Interviewer: What is the target?

Designer: It is an RNase H1/viroplasmin domain-containing protein from Bacillota, possibly just one domain of it.

Interviewer: And the site, given these sequences?

The target: MAKKKIYAVRKGHKTGLFYTWDECKKAVHGYSGAEYKGFLTKEEAEAFLNIGAAKIITNKNSSRQQLV

The starting antibody Fv: VH: EVQLVESGGGLVQPGGSLRLSCAASGFTVSSYNMHWVRQAPGKGLEWVSAIWDGDGNTYYADSVKGRFTISRDNSKNTLYLQMNSLRAEDTAVYYCAREQYDEITGDTYGLVWGQGTLVTVSS VL: DIQMTQSPSSLSASVGDRVTITCQASQDLNGPFNWYQQKPGKAPKLLIYDADILETGVPSRFSGSGSGTDFTFTISSLQPEDIATYYCQQEDVESYTFGQGTKVEIK

Predicted starting complex, target first:
């Protein structure tokens, strides 16, 4: 069984995680300035999506004091 | 089983036109991403064109844009390459190729190739 | 278009030698990266896809690695039947590019 990459689209017609290259390329085809990349782990793919959302996730940590 | 049989190659003068065919069997041509790749005598592989499954979006190498057109005829299960305004540097073996499909992952990977057809552009 | 540069252009090695071929992209690759073998007079054959995944039926002496712009193909113990030209290939949304090839011969 070959390893399966996960593709993150940060800018495209559709954003998020895609579990095939074929889905990823269809999400970004013809999109000027598309940002996408393949990763071996979901954690890396989510980090690529979520530089701002990783910050948002931190701000959503449940019981800690939130300033944003 | 998957088979790709190219035809339509031959000798043509510069400025001329030629249409290559790739008869496909063992699969439906419109369900796969399909490619043309060429190889000049004694040289390396050069990707030429692709047509995607489904809606049939097409893509071309810069060296052939505006001169070559990839198309398919689903009723004949055949891929085509229309080559216009041919030049000496278009002389090559032209391969038809299909992207492979992994039934477990649901993704495409790499190419499976036909045996090629020779196009010679010479006076 | 993305340019793919292979090194070396050709090599000679003895049976049993470890052979290494490199491929460098002109920019970070977004899509898959593959290696093909072409024996004289034959159509190319896929050996490795997604940089490091061995195609079914390909001997385990073949391997690949790399990411970003730098990729490596290795034959751990060269065999006589491995005489061929090897091509790297990138696959992206609107373009596909091959390296110029590396011809492998037996001394």
């Amino acid at each position: 069984m070959a390893k399966k990459k996960i593709y993150a689209v940060r800018k495209g017609h559709k954003t998020g995680l895609f579990y095939t290259w074929d889905e990823c390329k269809k999400a970004v085809h013809g999109y000027s300035g598309a940002e996408y990349k393949g990763f071996l782990t979901k954690e890396e793919a989510e980090a690529f999506l979520n530089i701002g959302a990783a910050k948002i996730i931190t701000n959503k940590n449940s019981s800690r004091q939130q300033l944003v | 089983e998957v088979q790709l049989v190219e035809s339509g190659g031959g000798l043509v003068q510069p400025g001329g036109s030629l249409r290559l065919s790739c008869a496909a069997s063992g699969f439906t041509v419109s369900s796969y991403n399909m490619h043309w790749v060429r190889q000049a005598p004694g040289k390396g592989l050069e990707w030429v064109s692709a047509i995607w499954d489904g809606d049939g979006n097409t893509y071309y190498a810069d060296s052939v844009k505006g001169r070559f057109t990839i198309s398919r005829d689903n009723s004949k299960n055949t891929l085509y390459l229309q080559m216009n305004s041919l030049r000496a540097e278009d002389t090559a073996v032209y391969y038809c190729a299909r992207e492979q499909y992994d039934e477990i992952t649901g993704d495409t990977y790499g190419l499976v190739w036909g045996q090629g057809t020779l196009v010679t552009v010479s006076s | 278009d993305i340019q793919m540069t292979q090194s070396p252009s050709s090599l000679s090695a003895s049976v049993g030698d470890r052979v290494t071929i490199t491929c460098q992209a002109s920019q970070d690759l977004n899509g898959p990266f593959n290696w093909y073998q072409q024996k004289p007079g034959k159509a190319p054959k896929l050996l490795i896809y997604d940089a490091d995944i061995l195609e079914t039926g390909v001997p385990s002496r073949f391997s690949g690695s790399g990411s970003g712009t730098d990729f490596t193909f290795t034959i751990s113990s060269l065999q006589p039947e491995d005489i061929a030209t090897y091509y790297c290939q990138q696959e992206d949304v609107e373009s596909y590019t091959f390296g110029q090839g590396t011809k492998v011969e037996i001394k």

Designer: The site centers on a target helix bearing Trp21, Asp22, Lys25 and Lys26, the following loop at His29 and Gly30, and a strand bearing Tyr36. Numbering runs sequentially along each chain, not by an antibody scheme. All structures and outcomes here are computed, and no experiment supports them.

Interviewer: What comes of serine in place of heavy-chain Thr108, in CDR-H3?

Designer: This candidate is predicted to be neutral. Threonine only grazes the target's Asp22, and serine holds no steady contact. A few other heavy-chain contacts fade without apparent cost. The starting design remains the running best.

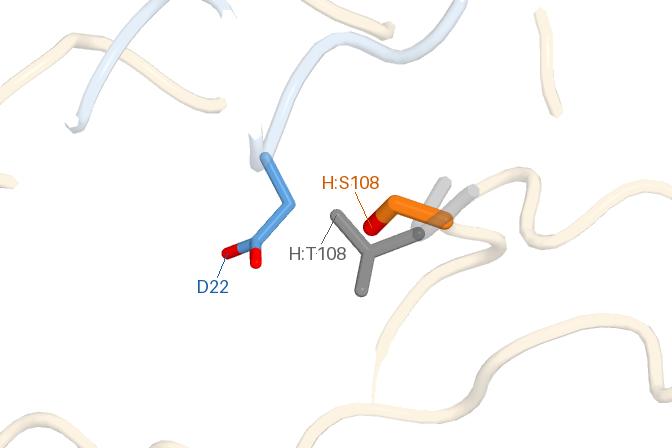
Serine in place of heavy-chain Thr108 near target Asp22, with the old side chain gray, the new one orange and target residues blue. Only one of the repeated predictions is pictured each time, with dashes for its possible hydrogen bonds; the text counts only contacts that most of the models share.

Interviewer: And leucine in place of light-chain Glu91, in CDR-L3?

Designer: That is predicted to be deleterious. Glutamate lies against the target's Trp21 and forms a salt bridge with Lys25. With leucine, the complex has no reliable pose, which suggests that hydrophobic bulk cannot replace the polar, charged group here.

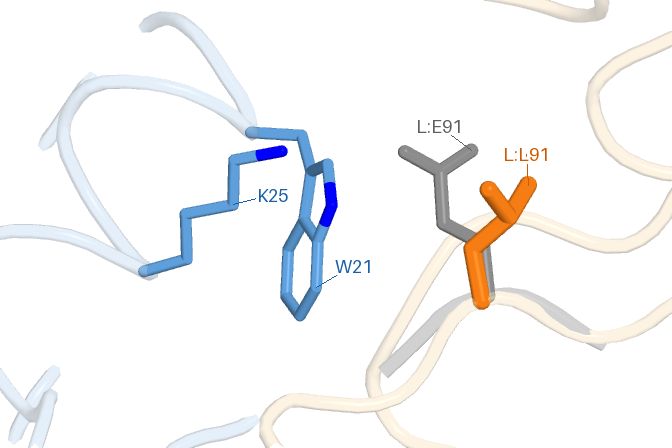
Leucine in place of light-chain Glu91, overlaid on the earlier pose, with target Trp21 and Lys25.

Interviewer: What about leucine in place of light-chain Pro32, with histidine in place of light-chain Val93?

Designer: The pair is predicted to be strongly deleterious. Proline, in CDR-L1, rests on the target's Trp21, while valine, in CDR-L3, nestles among Trp21, Lys25, Val28, His29 and Tyr36. No convincing pose survives. Larger side chains may crowd this patch, though the blame cannot be divided.

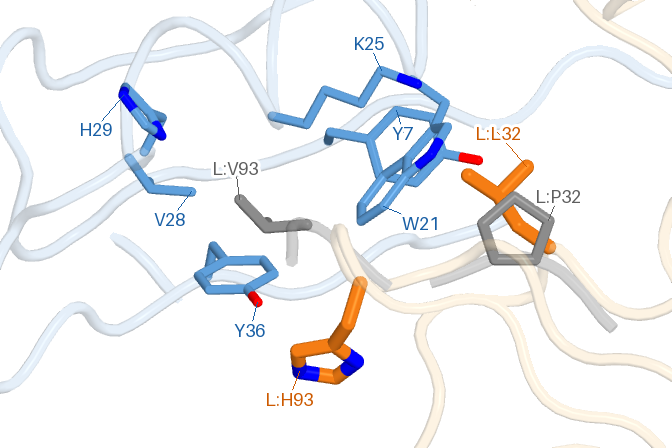
Light-chain Leu32 and His93 overlaid on the earlier pose, with target Tyr7, Trp21, Lys25, Val28, His29 and Tyr36.

Interviewer: How does serine in place of heavy-chain Asp107 fare?

Designer: It is predicted to be neutral. This CDR-H3 aspartate pairs with the target's Lys4, leans on Thr20 and Trp21, and hydrogen-bonds to the backbone of Trp21 and Asp22. Serine keeps only the Trp21 backbone bond. Other contacts shift too, and a new salt bridge from light-chain Asp28 to target Lys37 may help offset the losses.

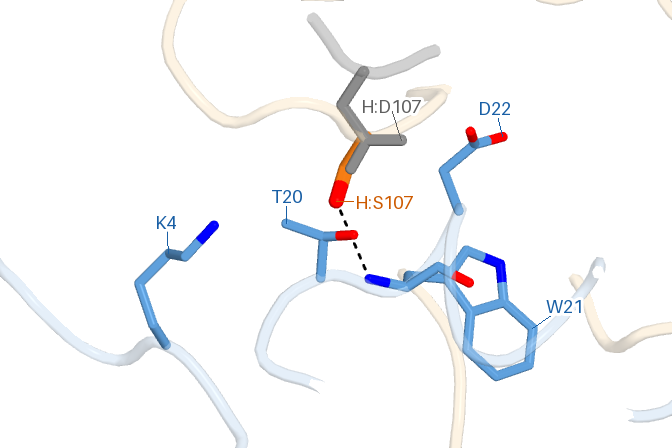
Serine in place of heavy-chain Asp107, the old binder overlaid on the new pose, with target Lys4, Thr20, Trp21 and Asp22.

Interviewer: In the same loop, what about glutamate in place of heavy-chain Thr105?

Designer: This edit is predicted to be beneficial, and the candidate becomes the running best. Threonine brushes the target's Lys4 and Thr20, glutamate brushes only Thr20, and some contacts elsewhere disappear, so the contacts do not explain the gain. Negative charge near Lys4 is a plausible reason.

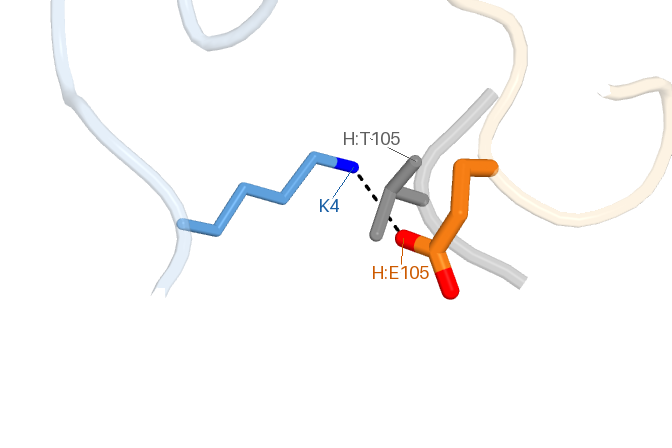
Glutamate in place of heavy-chain Thr105, with target Lys4.

Interviewer: What does tryptophan in place of light-chain Gly31, in CDR-L1, do?

Designer: The effect is predicted to be neutral, so the edit is not kept. Glycine hardly reaches the target's Trp21. Tryptophan presses against Trp21 and Tyr36, and its backbone hydrogen-bonds to Lys5. Light-chain Leu29 and Asn30 gain backbone bonds to target Gly38 and Lys5 respectively, while Asn30 leaves Tyr36. The contacts do not show why this brings no benefit.

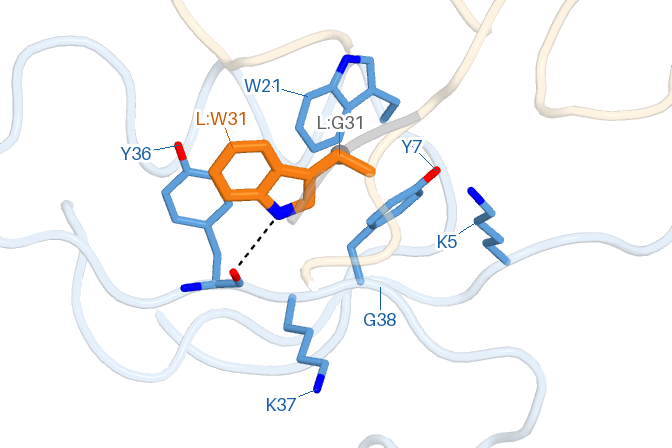
Tryptophan in place of light-chain Gly31, with target Lys5, Tyr7, Trp21, Tyr36, Lys37 and Gly38.

Interviewer: And tyrosine in place of heavy-chain Asn57, with tryptophan in place of heavy-chain Asp107?

Designer: Together they are predicted to be deleterious. Position 57, in CDR-H2, shifts from the target's His29 to Gly30. Tryptophan lies against Lys4 and Thr20 but lacks aspartate's backbone bonds to Trp21 and Asp22. Heavy-chain Tyr59 and light-chain Glu94 also lose their hydrogen bonds to the His29 loop. The added packing apparently fails to repay these losses, though neither edit is isolated.

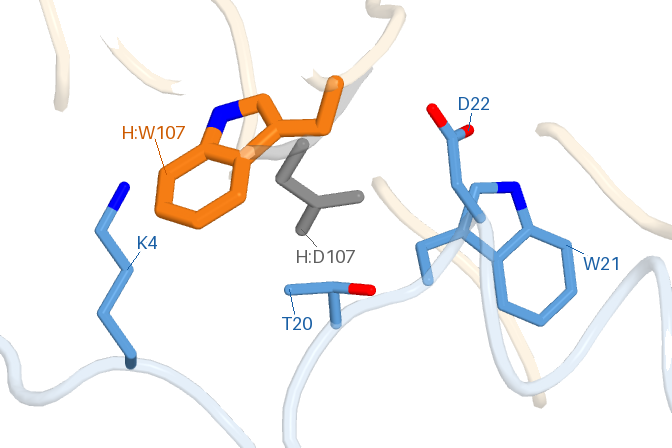
Tryptophan in place of heavy-chain Asp107, with target Lys4, Thr20, Trp21 and Asp22.

Interviewer: What happens with serine in place of heavy-chain Asp55, in CDR-H2?

Designer: The swap is predicted to be neutral. Both residues just skim the target's His29, so the charge seems to matter little here.

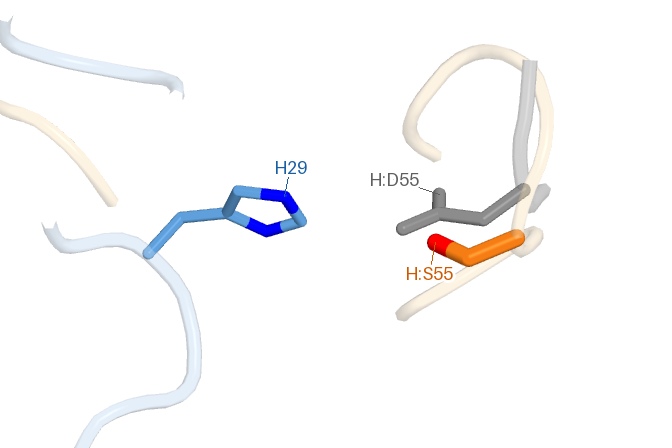
Serine in place of heavy-chain Asp55, with target His29.

Interviewer: And leucine in place of light-chain Ile53, in CDR-L2?

Designer: That too is predicted to be neutral. Isoleucine sits against the target's Ala2, whereas leucine finds no lasting partner. This small contact looks dispensable.

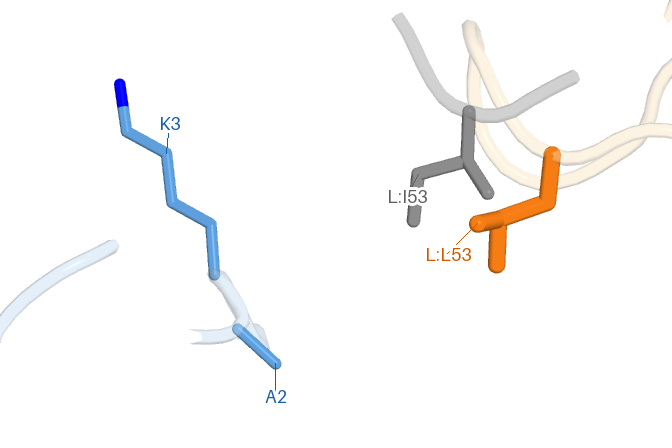
Leucine in place of light-chain Ile53, with target Ala2 and Lys3.

Interviewer: How about valine in place of light-chain Pro32?

Designer: It is predicted to be deleterious. Valine still meets the target's Trp21, and the candidate even gains contacts, from heavy-chain Thr108 to Lys25 and light-chain Glu91 to Trp21. The contacts therefore leave the decline unexplained. Proline restricts the backbone, and may hold CDR-L1 in a useful shape.

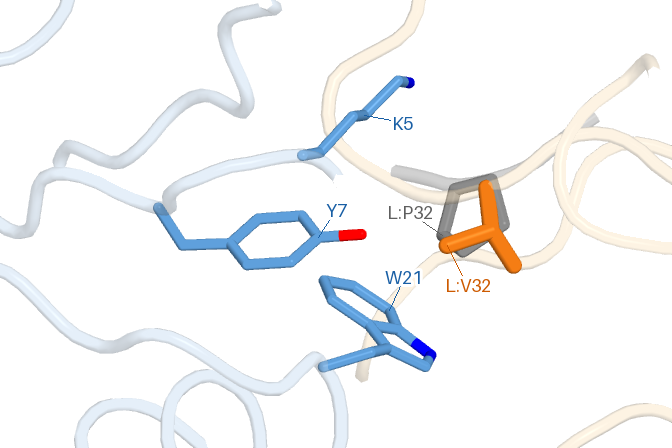
Valine in place of light-chain Pro32, with target Lys5, Tyr7 and Trp21.

Interviewer: What of lysine in place of light-chain Asp28, plus arginine in place of light-chain Asp92?

Designer: This combination is predicted to be strongly deleterious. Asp28, in CDR-L1, has a faint contact with the target's Lys37, which lysine loses. Asp92, in CDR-L3, hydrogen-bonds to Tyr36, whereas arginine merely grazes Trp21. Reversing both charges opposite a lysine-rich surface probably hurts, but either edit could dominate.

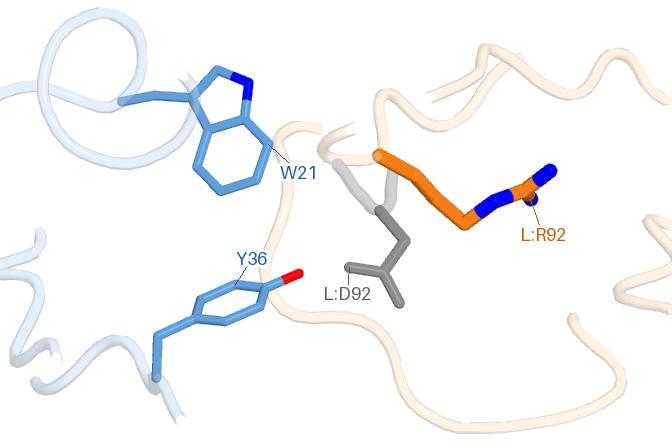
Arginine in place of light-chain Asp92, with target Trp21 and Tyr36.

Interviewer: And valine in place of light-chain Ile53, with aspartate in place of light-chain Glu94?

Designer: The candidate is predicted to be neutral. Valine loosens the contact with the target's Ala2, and the shorter acid in CDR-L3 loses glutamate's hydrogen bond to the Gly30 backbone. Heavy-chain Thr108 gains a bond to target Lys25, perhaps compensating.

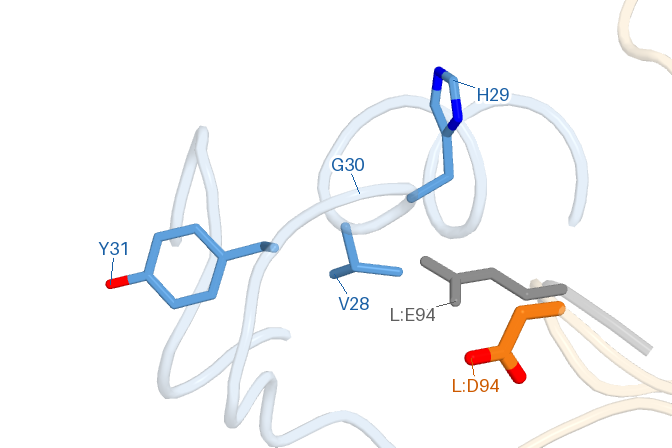
Aspartate in place of light-chain Glu94, with target Val28, His29, Gly30 and Tyr31.

Interviewer: What does glutamine in place of heavy-chain Asp55 bring?

Designer: Like serine, it is predicted to be neutral. The light touch on the target's His29 disappears, again suggesting that little depends on this position.

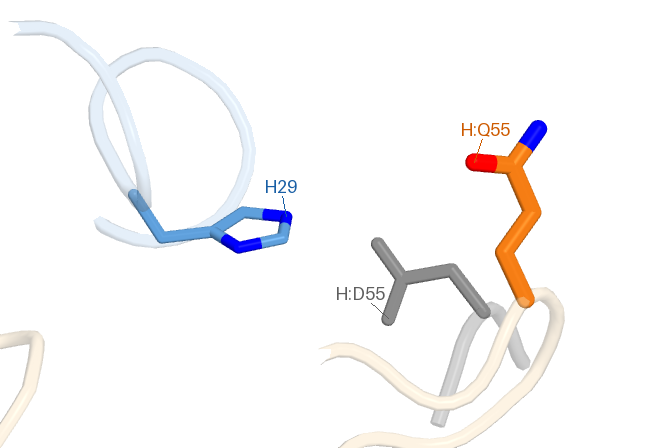
Glutamine in place of heavy-chain Asp55, with target His29.

Interviewer: And glutamate in place of light-chain Asp28?

Designer: The longer acid is predicted to be neutral. It turns a glancing contact with the target's Lys37 into a salt bridge, but exposed ion pairs often add little because water competes for both charges. The running best still carries only heavy-chain Glu105 as an edit.

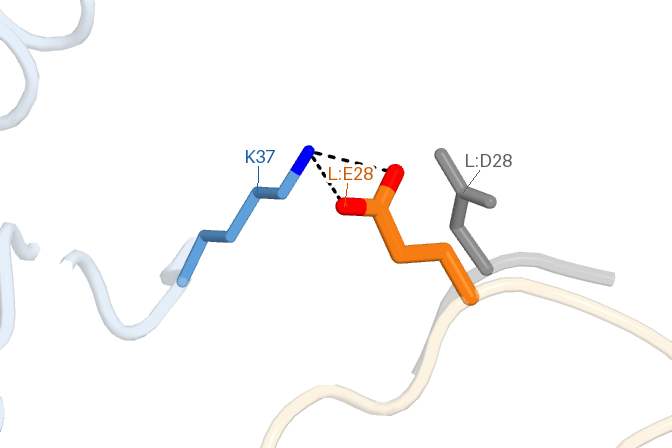
Glutamate in place of light-chain Asp28, with target Lys37.

Interviewer: What about leucine in place of both heavy-chain Glu99 and light-chain Pro32?

Designer: These edits are predicted to be strongly deleterious. Glu99, in CDR-H3, forms a salt bridge with the target's Lys25, and proline rests on Trp21. With the leucines, no dependable pose emerges. Since replacing the proline with valine is already unfavorable, the cost of losing Glu99 remains uncertain.

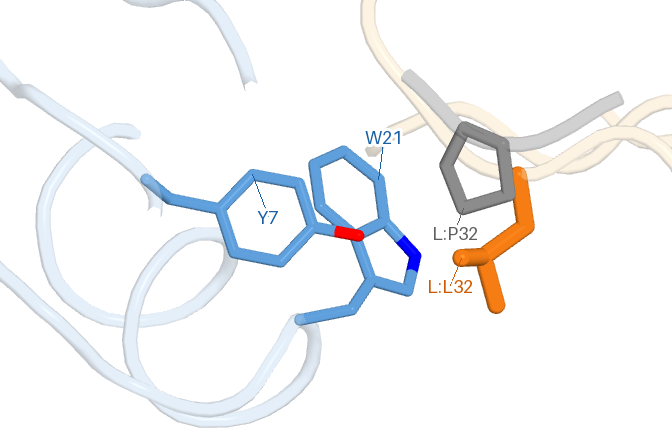
Leucine in place of light-chain Pro32, with target Tyr7 and Trp21.

Interviewer: How do glutamate in place of heavy-chain Asp53 and lysine in place of heavy-chain Gly106 fare together?

Designer: They are predicted to be beneficial, and both join the running best. In CDR-H2, aspartate scarcely reaches the target's Lys26, while the longer glutamate forms a salt bridge with it. In CDR-H3, glycine brushes Thr20, and lysine brushes both Thr20 and Asp22. Heavy-chain Thr108 also gains a hydrogen bond to target Lys25. Better charge matching may explain the gain, but neither edit can be credited alone.

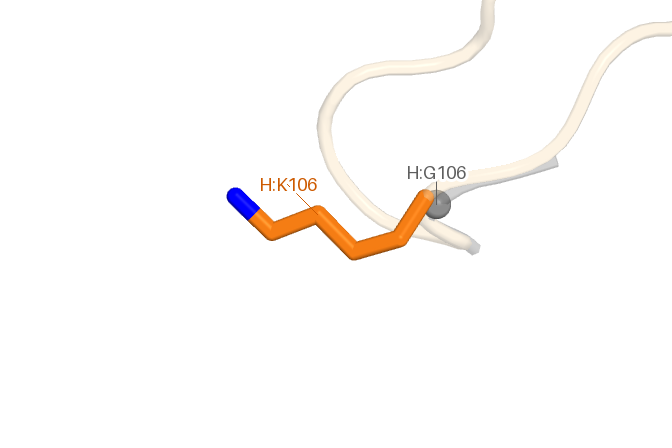
Lysine in place of heavy-chain Gly106, with no target residue close enough to be drawn.

Interviewer: And valine in place of light-chain Ile53, with leucine in place of light-chain Tyr96?

Designer: That pairing is predicted to be neutral and is not carried forward. Valine retains the contact with the target's Ala2, and neither residue at position 96, in CDR-L3, steadily engages the target. Elsewhere, gains and losses appear to balance: light-chain Leu29 bonds to target Lys5, for example, while light-chain Asp28 loses a salt bridge to Lys37.

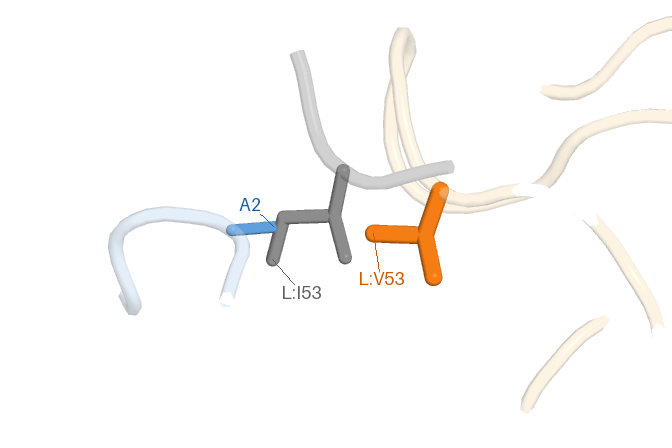
Valine in place of light-chain Ile53, with target Ala2.

Interviewer: What happens with leucine in place of light-chain Gly31?

Designer: It is predicted to be beneficial, making this the running best. Glycine only skims the target's Lys5 and Trp21. Leucine settles against Tyr7, Trp21 and Tyr36, and its backbone bonds to Lys5. Light-chain Leu29 and Asn30 gain backbone bonds to target Gly38 and Lys5, as they do with tryptophan. Leucine additionally reaches Tyr7 and may fit this aromatic patch better, although the heavy chain also differs between those two candidates.

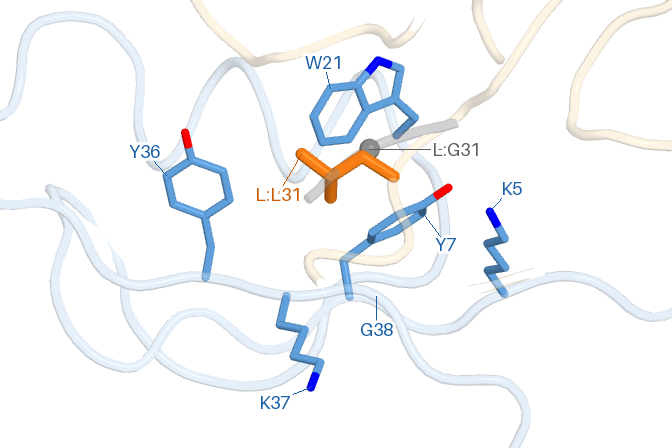
Leucine in place of light-chain Gly31, with target Lys5, Tyr7, Trp21, Tyr36, Lys37 and Gly38.

Interviewer: Which design is best overall?

Designer: The one with heavy-chain Glu53, Glu105 and Lys106 and light-chain Leu31. It is predicted to be far better than the start, with a confidently modelled interface in which Glu105 now forms a salt bridge with the target's Lys4.

Its sequence: VH: EVQLVESGGGLVQPGGSLRLSCAASGFTVSSYNMHWVRQAPGKGLEWVSAIWEGDGNTYYADSVKGRFTISRDNSKNTLYLQMNSLRAEDTAVYYCAREQYDEIEKDTYGLVWGQGTLVTVSS VL: DIQMTQSPSSLSASVGDRVTITCQASQDLNLPFNWYQQKPGKAPKLLIYDADILETGVPSRFSGSGSGTDFTFTISSLQPEDIATYYCQQEDVESYTFGQGTKVEIK

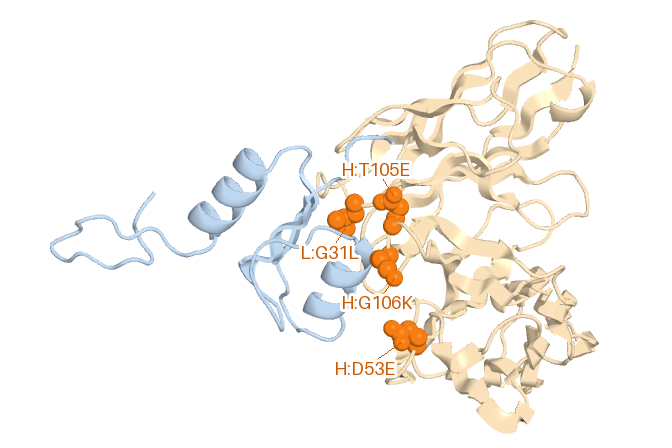
The whole final complex, with the target pale blue, the binder pale orange and side chains that differ from the start as orange spheres.

Interviewer: So what does this target want from a binder?

Designer: The predictions favor compact nonpolar side chains around the target's Trp21: leucine at light-chain 31, proline at 32 and valine at 93, with the CDR-L1 backbone bonded to target Lys5 and Gly38. They favor acids facing the target's lysines, with heavy-chain Glu53 at Lys26, Glu99 at Lys25 and Glu105 at Lys4. Light-chain Glu91 and Asp92 offer hydrogen bonds to target Trp21 and Tyr36. Heavy-chain Trp52 and Tyr59 cover target His29, though neither is varied, and a small polar residue at heavy-chain 107 meets the backbone at the start of the helix.

Heavy-chain 55 and light-chain 53 appear tolerant. The predictions argue against replacing light-chain Pro32 or putting leucine at light-chain 91. On the evidence of paired edits only, they also discourage positive charges at light-chain 28 and 92, and large aromatics at heavy-chain 57 and 107.